Redesigning a nanobody against an M67 family peptidase

A tyrosine in one of the target's loops is the landmark of this site, beside a helix bearing phenylalanine, valine and leucine. The target is an M67 family peptidase from Chloroflexota, possibly just one domain of it. All structures and outcomes here are computed, not measured.

Target: MRCLGCSDLDAMSVVFRLRKKHWQQMRADAAHKAPEEACGLVAGLEGTSTKVYAVENSLHSPVKFRMDAQQQVDAFLKIEKKGWELAAIYHSHPNGPETPSITDIAEAAYPDVIHLIWSGLNGEWQCRGFIIRQGAFVEIGLEVLDQE

Starting nanobody: QVQLQESGGGLVQPGGSLRLSCAASGFTIRLYGTGWFRQAPGKEREFVAASMKIAGYTNYADSVKGRFTISTDNAKNTVYLQMNSLNSGDTAVYYCAATANIIVALGRAESYSYWGQGTQVTVSS

In silico complex, binder last:
């Protein structure tokens, strides 16, 4: 029995759909930038990713990130021109944790923007998605689309 | 050169309204997080309102919710603060601020890199 209509609508179980090429782009960026934190923006439309914009971490730090201001602004302009939305931001934790850090939670300003965390623990890269609100976080589902 | 320039302050009677303007130059304001802060004499600077257009985000301090509205005119590259139902507790210098850093808490003054000079709002007793 699957109760999609009775509890999912009320609880609003969030699932973000990532095209496989976008998932691979983020993983490659995280792996390439390690041990520094990688970061970037994910544009989307109707709950599905449309483009990944990797941006420089201006701190060049393994434990903190700050997106390069000009690259971030340039990406926003491109997203706006395409009629897309900012669906997610991503960054990496090469040495963990696999969830938002205390800093990530304290600095989150956008309760409706998805936070994608790439972690490289145990020698493998994995991605988990979160909504961060009011000093807490809730994990959401990620669906990697095999086509396109 | 990034610059923010506030205007529209002045003297107003209790219950009155004012609209503050913050004209931006050297950057496209709709692509930045923006905020309004205020500081009364002898008090700490406090958060009033913030928005980030690309993220669909707007927030207000509890003391101004329902009375103040932040908005943007993209053609004029200007952010507004519409202030209605003003009372003596709203008397302060109002500051406009902006940041390119999308991941910061917009209710904190420390999150902003660019600030205007301030405009005085005085609500007469």
């Amino acid at each position: 029995m699957r109760c999609l209509g009775c509890s999912d609508l009320d609880a609003m179980s969030v699932v973000f759909r990532l095209r496989k090429k976008h998932w691979q782009q983020m993983r490659a960026d995280a792996a390439h930038k390690a041990p520094e934190e990688a970061c970037g923006l994910v544009a989307g439309l109707e709950g599905t990713s449309t483009k990944v914009y990797a941006v420089e971490n201006s701190l060049h730090s393994p434990v903190k990130f700050r997106m390069d201001a000009q690259q971030q602004v340039d990406a926003f302009l491109k997203i706006e021109k395409k009629g897309w939305e900012l669906a997610a931001i991503y960054h990496s934790h090469p040495n963990g944790p696999e969830t938002p850090s205390i800093t990530d939670i304290a600095e989150a300003a956008y309760p409706d923007v998805i936070h994608l965390i790439w972690s490289g623990l145990n020698g493998e890269w994995q991605c988990r998605g979160f909504i961060i609100r009011q000093g807490a976080f809730v994990e959401i589902g990620l669906e990697v689309l095999d086509q396109e | 050169q990034v610059q923010l320039q506030e205007s529209g302050g002045g003297l107003v009677q209790p219950g009155g309204s004012l609209r503050l303007s913050c004209a931006a130059s050297g950057f496209t304001i709709r692509l930045y997080g923006t905020g309004w802060f205020r500081q009364a004499p002898g008090k700490e600077r406090e958060f009033v309102a913030a928005s980030m257009k690309i993220a669909g985000y707007t927030n207000y301090a509890d003391s101004v919710k329902g009375r103040f509205t932040i908005s943007t005119d993209n053609a004029k590259n200007t952010v507004y603060l519409q202030m209605n139902s003003l009372n003596s507790g709203d008397t302060a210098v109002y500051y406009c601020a902006a940041t390119a850093n999308i991941i910061v808490a917009l209710g904190r003054a420390e999150s902003y890199s660019y600030w205007g000079q301030g405009t005085q709002v005085t609500v007469s007793s």

Numbering is sequential along each chain. The tyrosine is target Y110, and the phenylalanine is target F76. Every swap is in the nanobody, and each variant is built from and compared with the template, the best design so far.

1. What does R30Y/L31Y do in CDR1? Result: It is predicted to impair binding severely. In the template, R30 forms a salt bridge with target E80, while L31 rests against target V73, F76 and L77. The variant has no reliable pose. Lost charge pairing or crowding could be responsible, but the swaps cannot be separated.

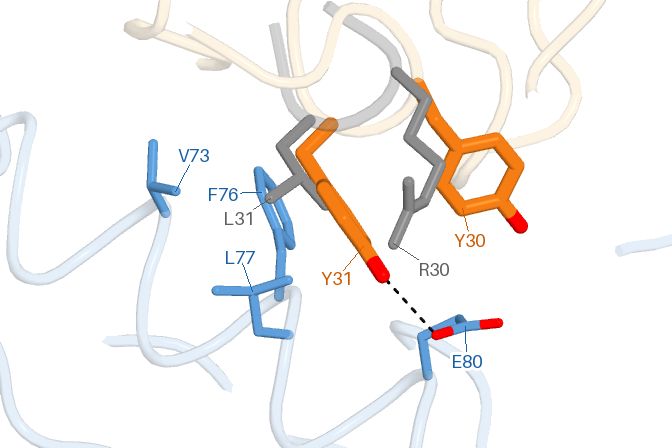
R30Y/L31Y near target V73, F76, L77 and E80, with old side chains gray, new ones orange and target residues blue. Dashes in these pictures mark polar contacts in a single prediction; a bond that most other predictions lack is treated as absent in the text.

2. How does I102T fare in CDR3? Result: The modelled interface deteriorates. Isoleucine lies against target M67, Q72, F76 and Y110. Threonine keeps the backbone hydrogen bonds to Q72 and Y110 and adds a bond to Q72, but no longer reaches M67. This largely hydrophobic pocket seems to prefer a larger nonpolar side chain.

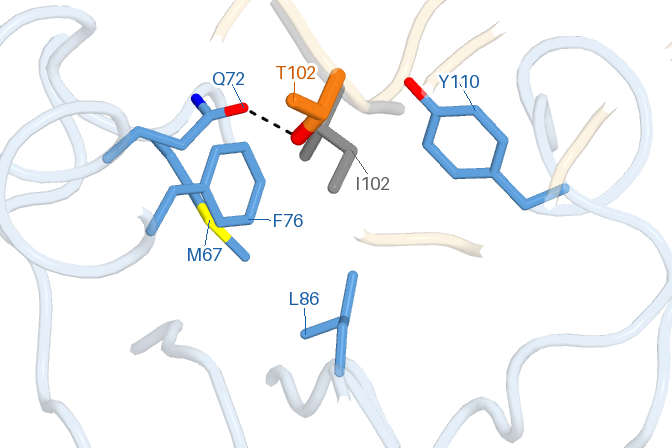
I102T with target M67, Q72, F76 and Y110.

3. What about A105D, also in CDR3? Result: The swap is predicted to improve binding and enters the template. Alanine's backbone hydrogen bond to target E107 disappears, and aspartate finds no lasting partner. Elsewhere, nanobody I54 gains target L86 while nanobody I102 leaves target M67. The contacts offer no clear explanation.

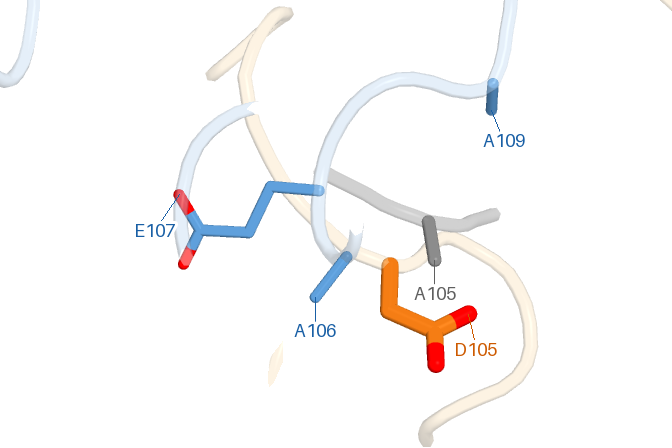
A105D with target A106, E107 and A109.

4. What happens with Y32T/Y57W, spanning CDR1 and CDR2? Result: The modelled interface deteriorates sharply. Y32 normally touches target V73, and Y57 lies along the target loop at A109 and Y110. With one ring removed and the other enlarged, no dependable pose emerges, and this variant alone cannot say which matters.

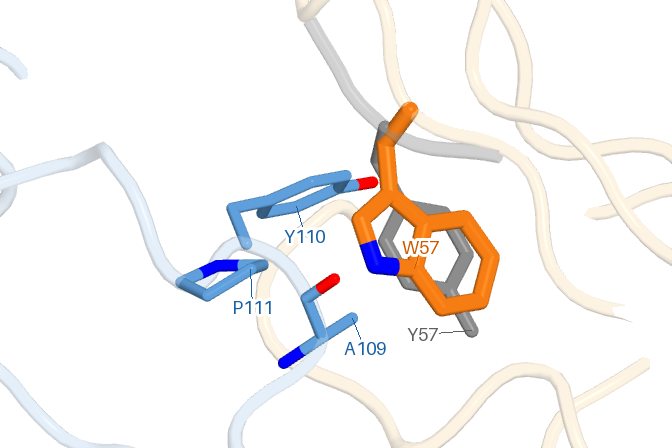
Y57W with target A109, Y110 and P111.

5. And Y32T by itself? Result: This is predicted to impair binding heavily. Again the pose is uncertain, perhaps because threonine is too short to replace the ring against target V73. Y32T could thus account for the previous outcome, leaving the effect of Y57W unknown.

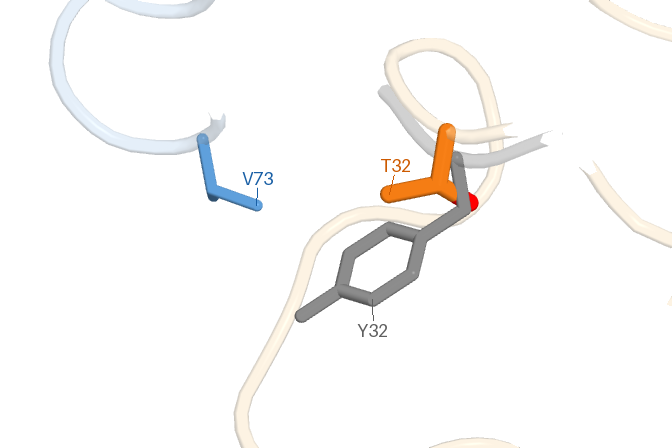
Y32T with target V73.

6. How does Y32F/A100I, in CDR1 and CDR3, compare? Result: The modelled interface deteriorates greatly. I100 keeps its backbone bond to target Q72 and spreads over target A69, V73 and F76, but F32 and nanobody L31 both lose V73. The isoleucine may displace CDR1, or the tyrosine hydroxyl may matter; neither swap is isolated.

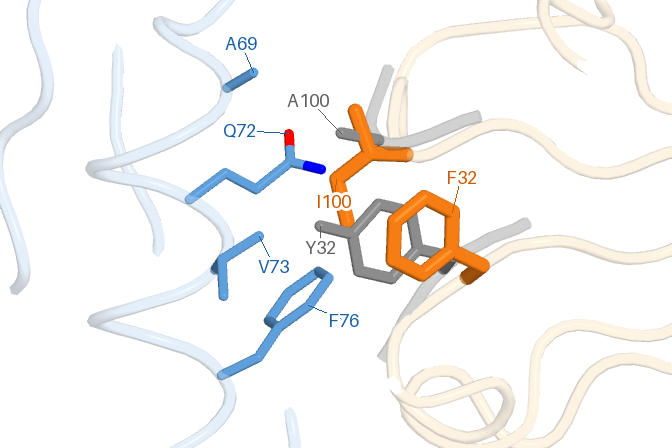
Y32F/A100I with target A69, Q72, V73 and F76.

7. What does V104K bring to CDR3? Result: It is predicted to impair binding markedly. Valine only grazes target E107, whereas lysine lies against it and forms a salt bridge. Meanwhile, nanobody I54 loses target L86. An exposed charge pair may gain too little to offset that shift.

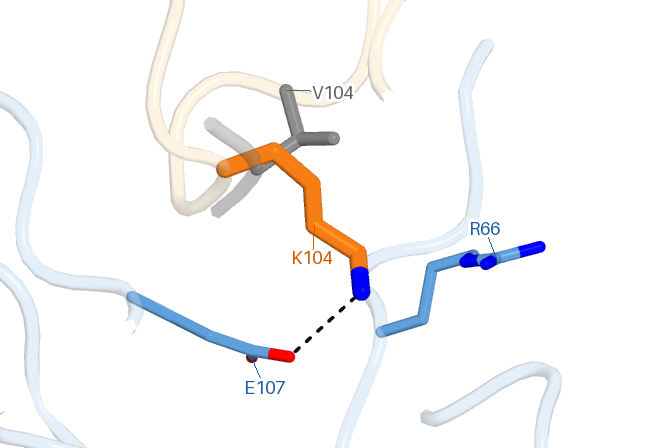
V104K with target R66 and E107.

8. What follows from G56R in CDR2? Result: The modelled interface improves greatly, and the swap joins the template. Glycine hardly meets target D112; arginine rests against it and forms a salt bridge with target E85. A long, positive side chain appears well suited to this acidic patch. In CDR3, I102 also gains target I89, and V104 makes a backbone hydrogen bond with target E107.

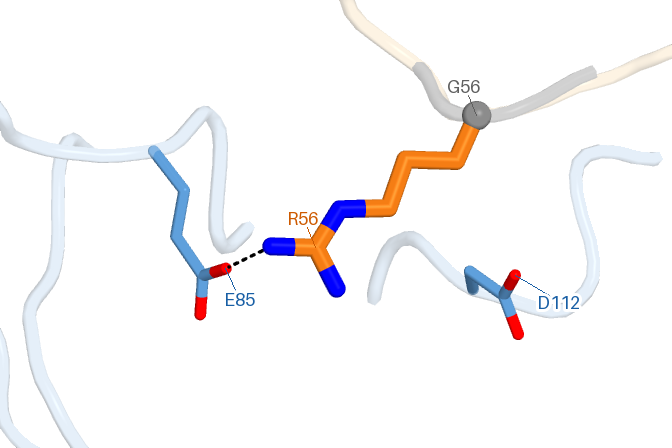
G56R with target E85 and D112.

9. How does T28I/M52F, in CDR1 and CDR2, turn out? Result: The pair is predicted to improve binding, and both swaps are carried forward. Position 28 has no consistent target contact before or after. Position 52 trades methionine against target Y110 for phenylalanine against target F76, while nanobody L106 picks up Y110. Aromatic packing is a plausible reason, though neither swap is tested alone.

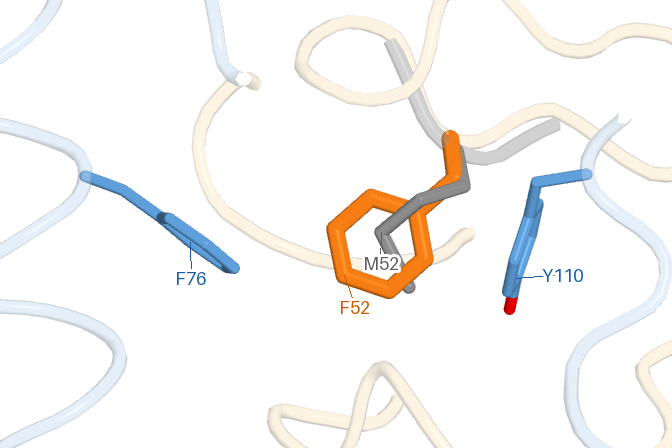
M52F with target F76 and Y110.

10. What does V104K do on this newer template? Result: The modelled interface deteriorates. Lysine again forms a salt bridge with target E107, but valine's backbone bond to that residue gives way to one with target Y110. The new positive charge also sits near target R66, so repulsion may offset the attraction.

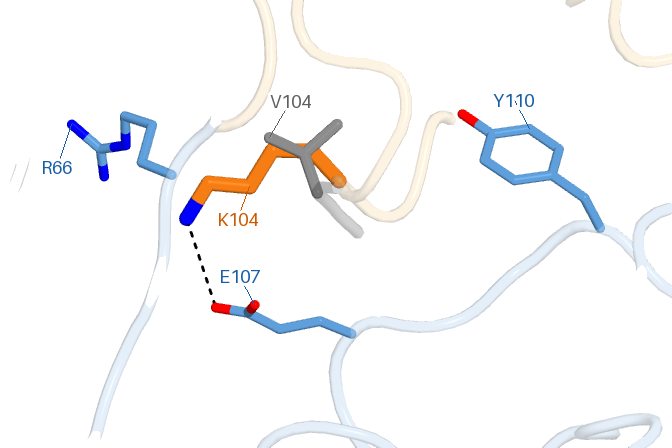
V104K with target R66, E107 and Y110.

11. What is the effect of I102S in CDR3? Result: It is predicted to impair binding substantially. Serine retains the backbone bonds to target Q72 and Y110 but gives up isoleucine's packing against them and against target F76 and I89. As with threonine, the pocket seems to need nonpolar bulk.

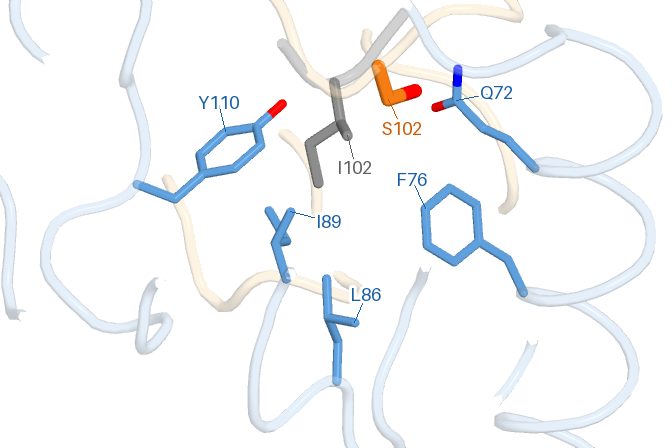
I102S with target Q72, F76, I89 and Y110.

12. Where does I54F/V104Y, in CDR2 and CDR3, lead? Result: The modelled interface deteriorates. F54 keeps target F76 but leaves L86 for I79 and E80. Y104 hydrogen-bonds to target R66 and loses the backbone bond to target E107. Nanobody R56 also loses its hydrogen bonds to the backbone of target L86 and D112. Either swap could be responsible.

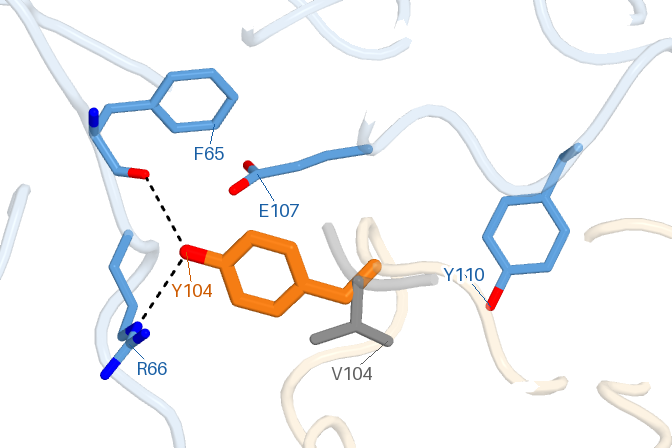
V104Y with target F65, R66, E107 and Y110.

13. What about I54Y alone? Result: A large deterioration appears in the modelled interface. Tyrosine stays on target F76 and hydrogen-bonds to target E80, but abandons target L86. Nanobody R56 loses the same bonds as in the previous variant, suggesting that a ring at 54 shifts CDR2 out of place.

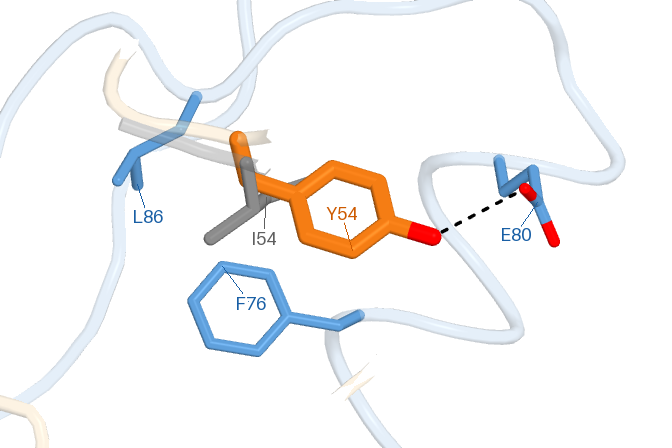
I54Y with target F76, E80 and L86.

14. How does K53R fare in CDR2? Result: The modelled interface is essentially unchanged, and the template keeps lysine. Neither side chain holds a lasting contact with the target, and the charge is conserved, which probably explains the tie.

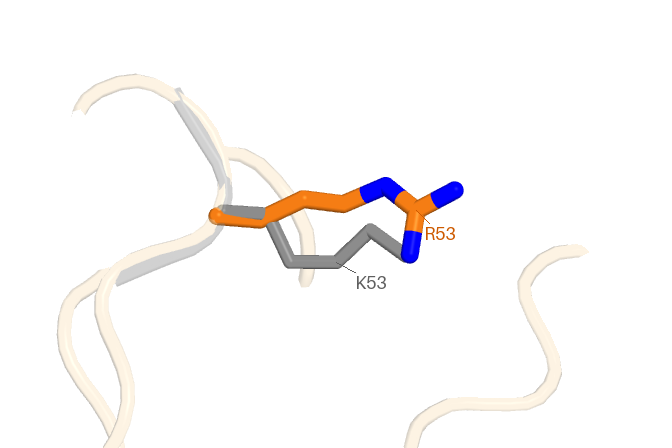
K53R, with no target residue near enough to draw.

15. What happens with F52K in CDR2? Result: The swap is predicted to impair binding. Lysine still touches target F76, but a flexible, charged chain is probably a poorer partner for that ring. Nanobody Y57 also loses target P111, and nanobody A100 loses its backbone bond to target Q72.

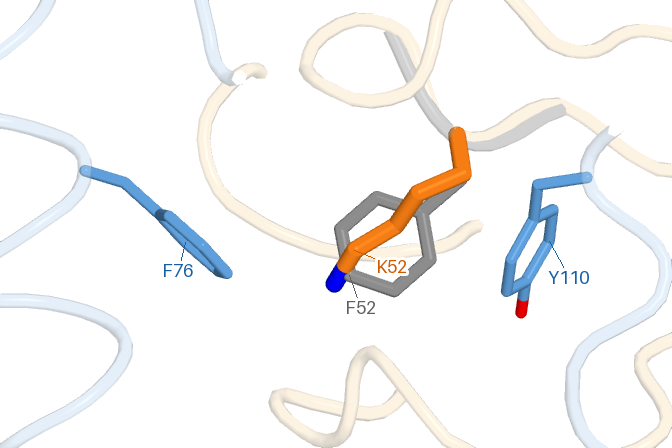
F52K with target F76 and Y110.

16. What does R56I do in CDR2? Result: The modelled interface deteriorates steeply. Arginine's salt bridge with target E85 and its hydrogen bonds to the backbone of target L86 and D112 vanish, and isoleucine finds no stable contact. Together with glycine's showing, this suggests that the position needs reach and positive charge.

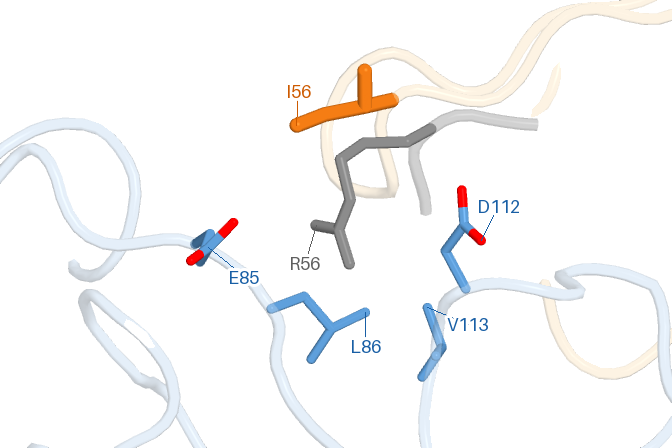
R56I with target E85, L86, D112 and V113.

The best design overall is variant 9, carrying T28I/M52F/G56R/A105D. Its modelled interface is confidently placed and greatly improved over the start.

Final nanobody: QVQLQESGGGLVQPGGSLRLSCAASGFIIRLYGTGWFRQAPGKEREFVAASFKIARYTNYADSVKGRFTISTDNAKNTVYLQMNSLNSGDTAVYYCAATANIIVDLGRAESYSYWGQGTQVTVSS

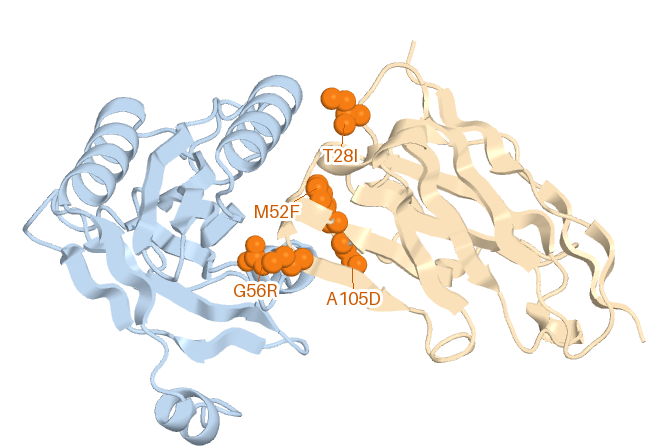
The whole final complex, with the target pale blue, the nanobody pale orange and side chains that differ from the start as orange spheres.

What does this target want from a binder? The predictions favor nonpolar cover for target F76, supplied by nanobody L31, F52, I54 and I102, with I102 also reaching target I89 and Y110. They favor arginine at nanobody position 56, facing target E85 and D112, and tyrosine at 32, against target V73. The best model also keeps nanobody R30 paired with target E80, nanobody Y57 on the Y110 loop, and CDR3 backbone bonds to target Q72, E107 and Y110. Aspartate at nanobody position 105 is favored for unclear reasons.

In the nanobody, the predictions argue against small polar residues at 102, threonine at 32, lysine at 52 or 104, isoleucine at 56, and tyrosine, perhaps any ring, at 54. A new salt bridge or hydrogen bond is not enough when the surrounding contacts suffer.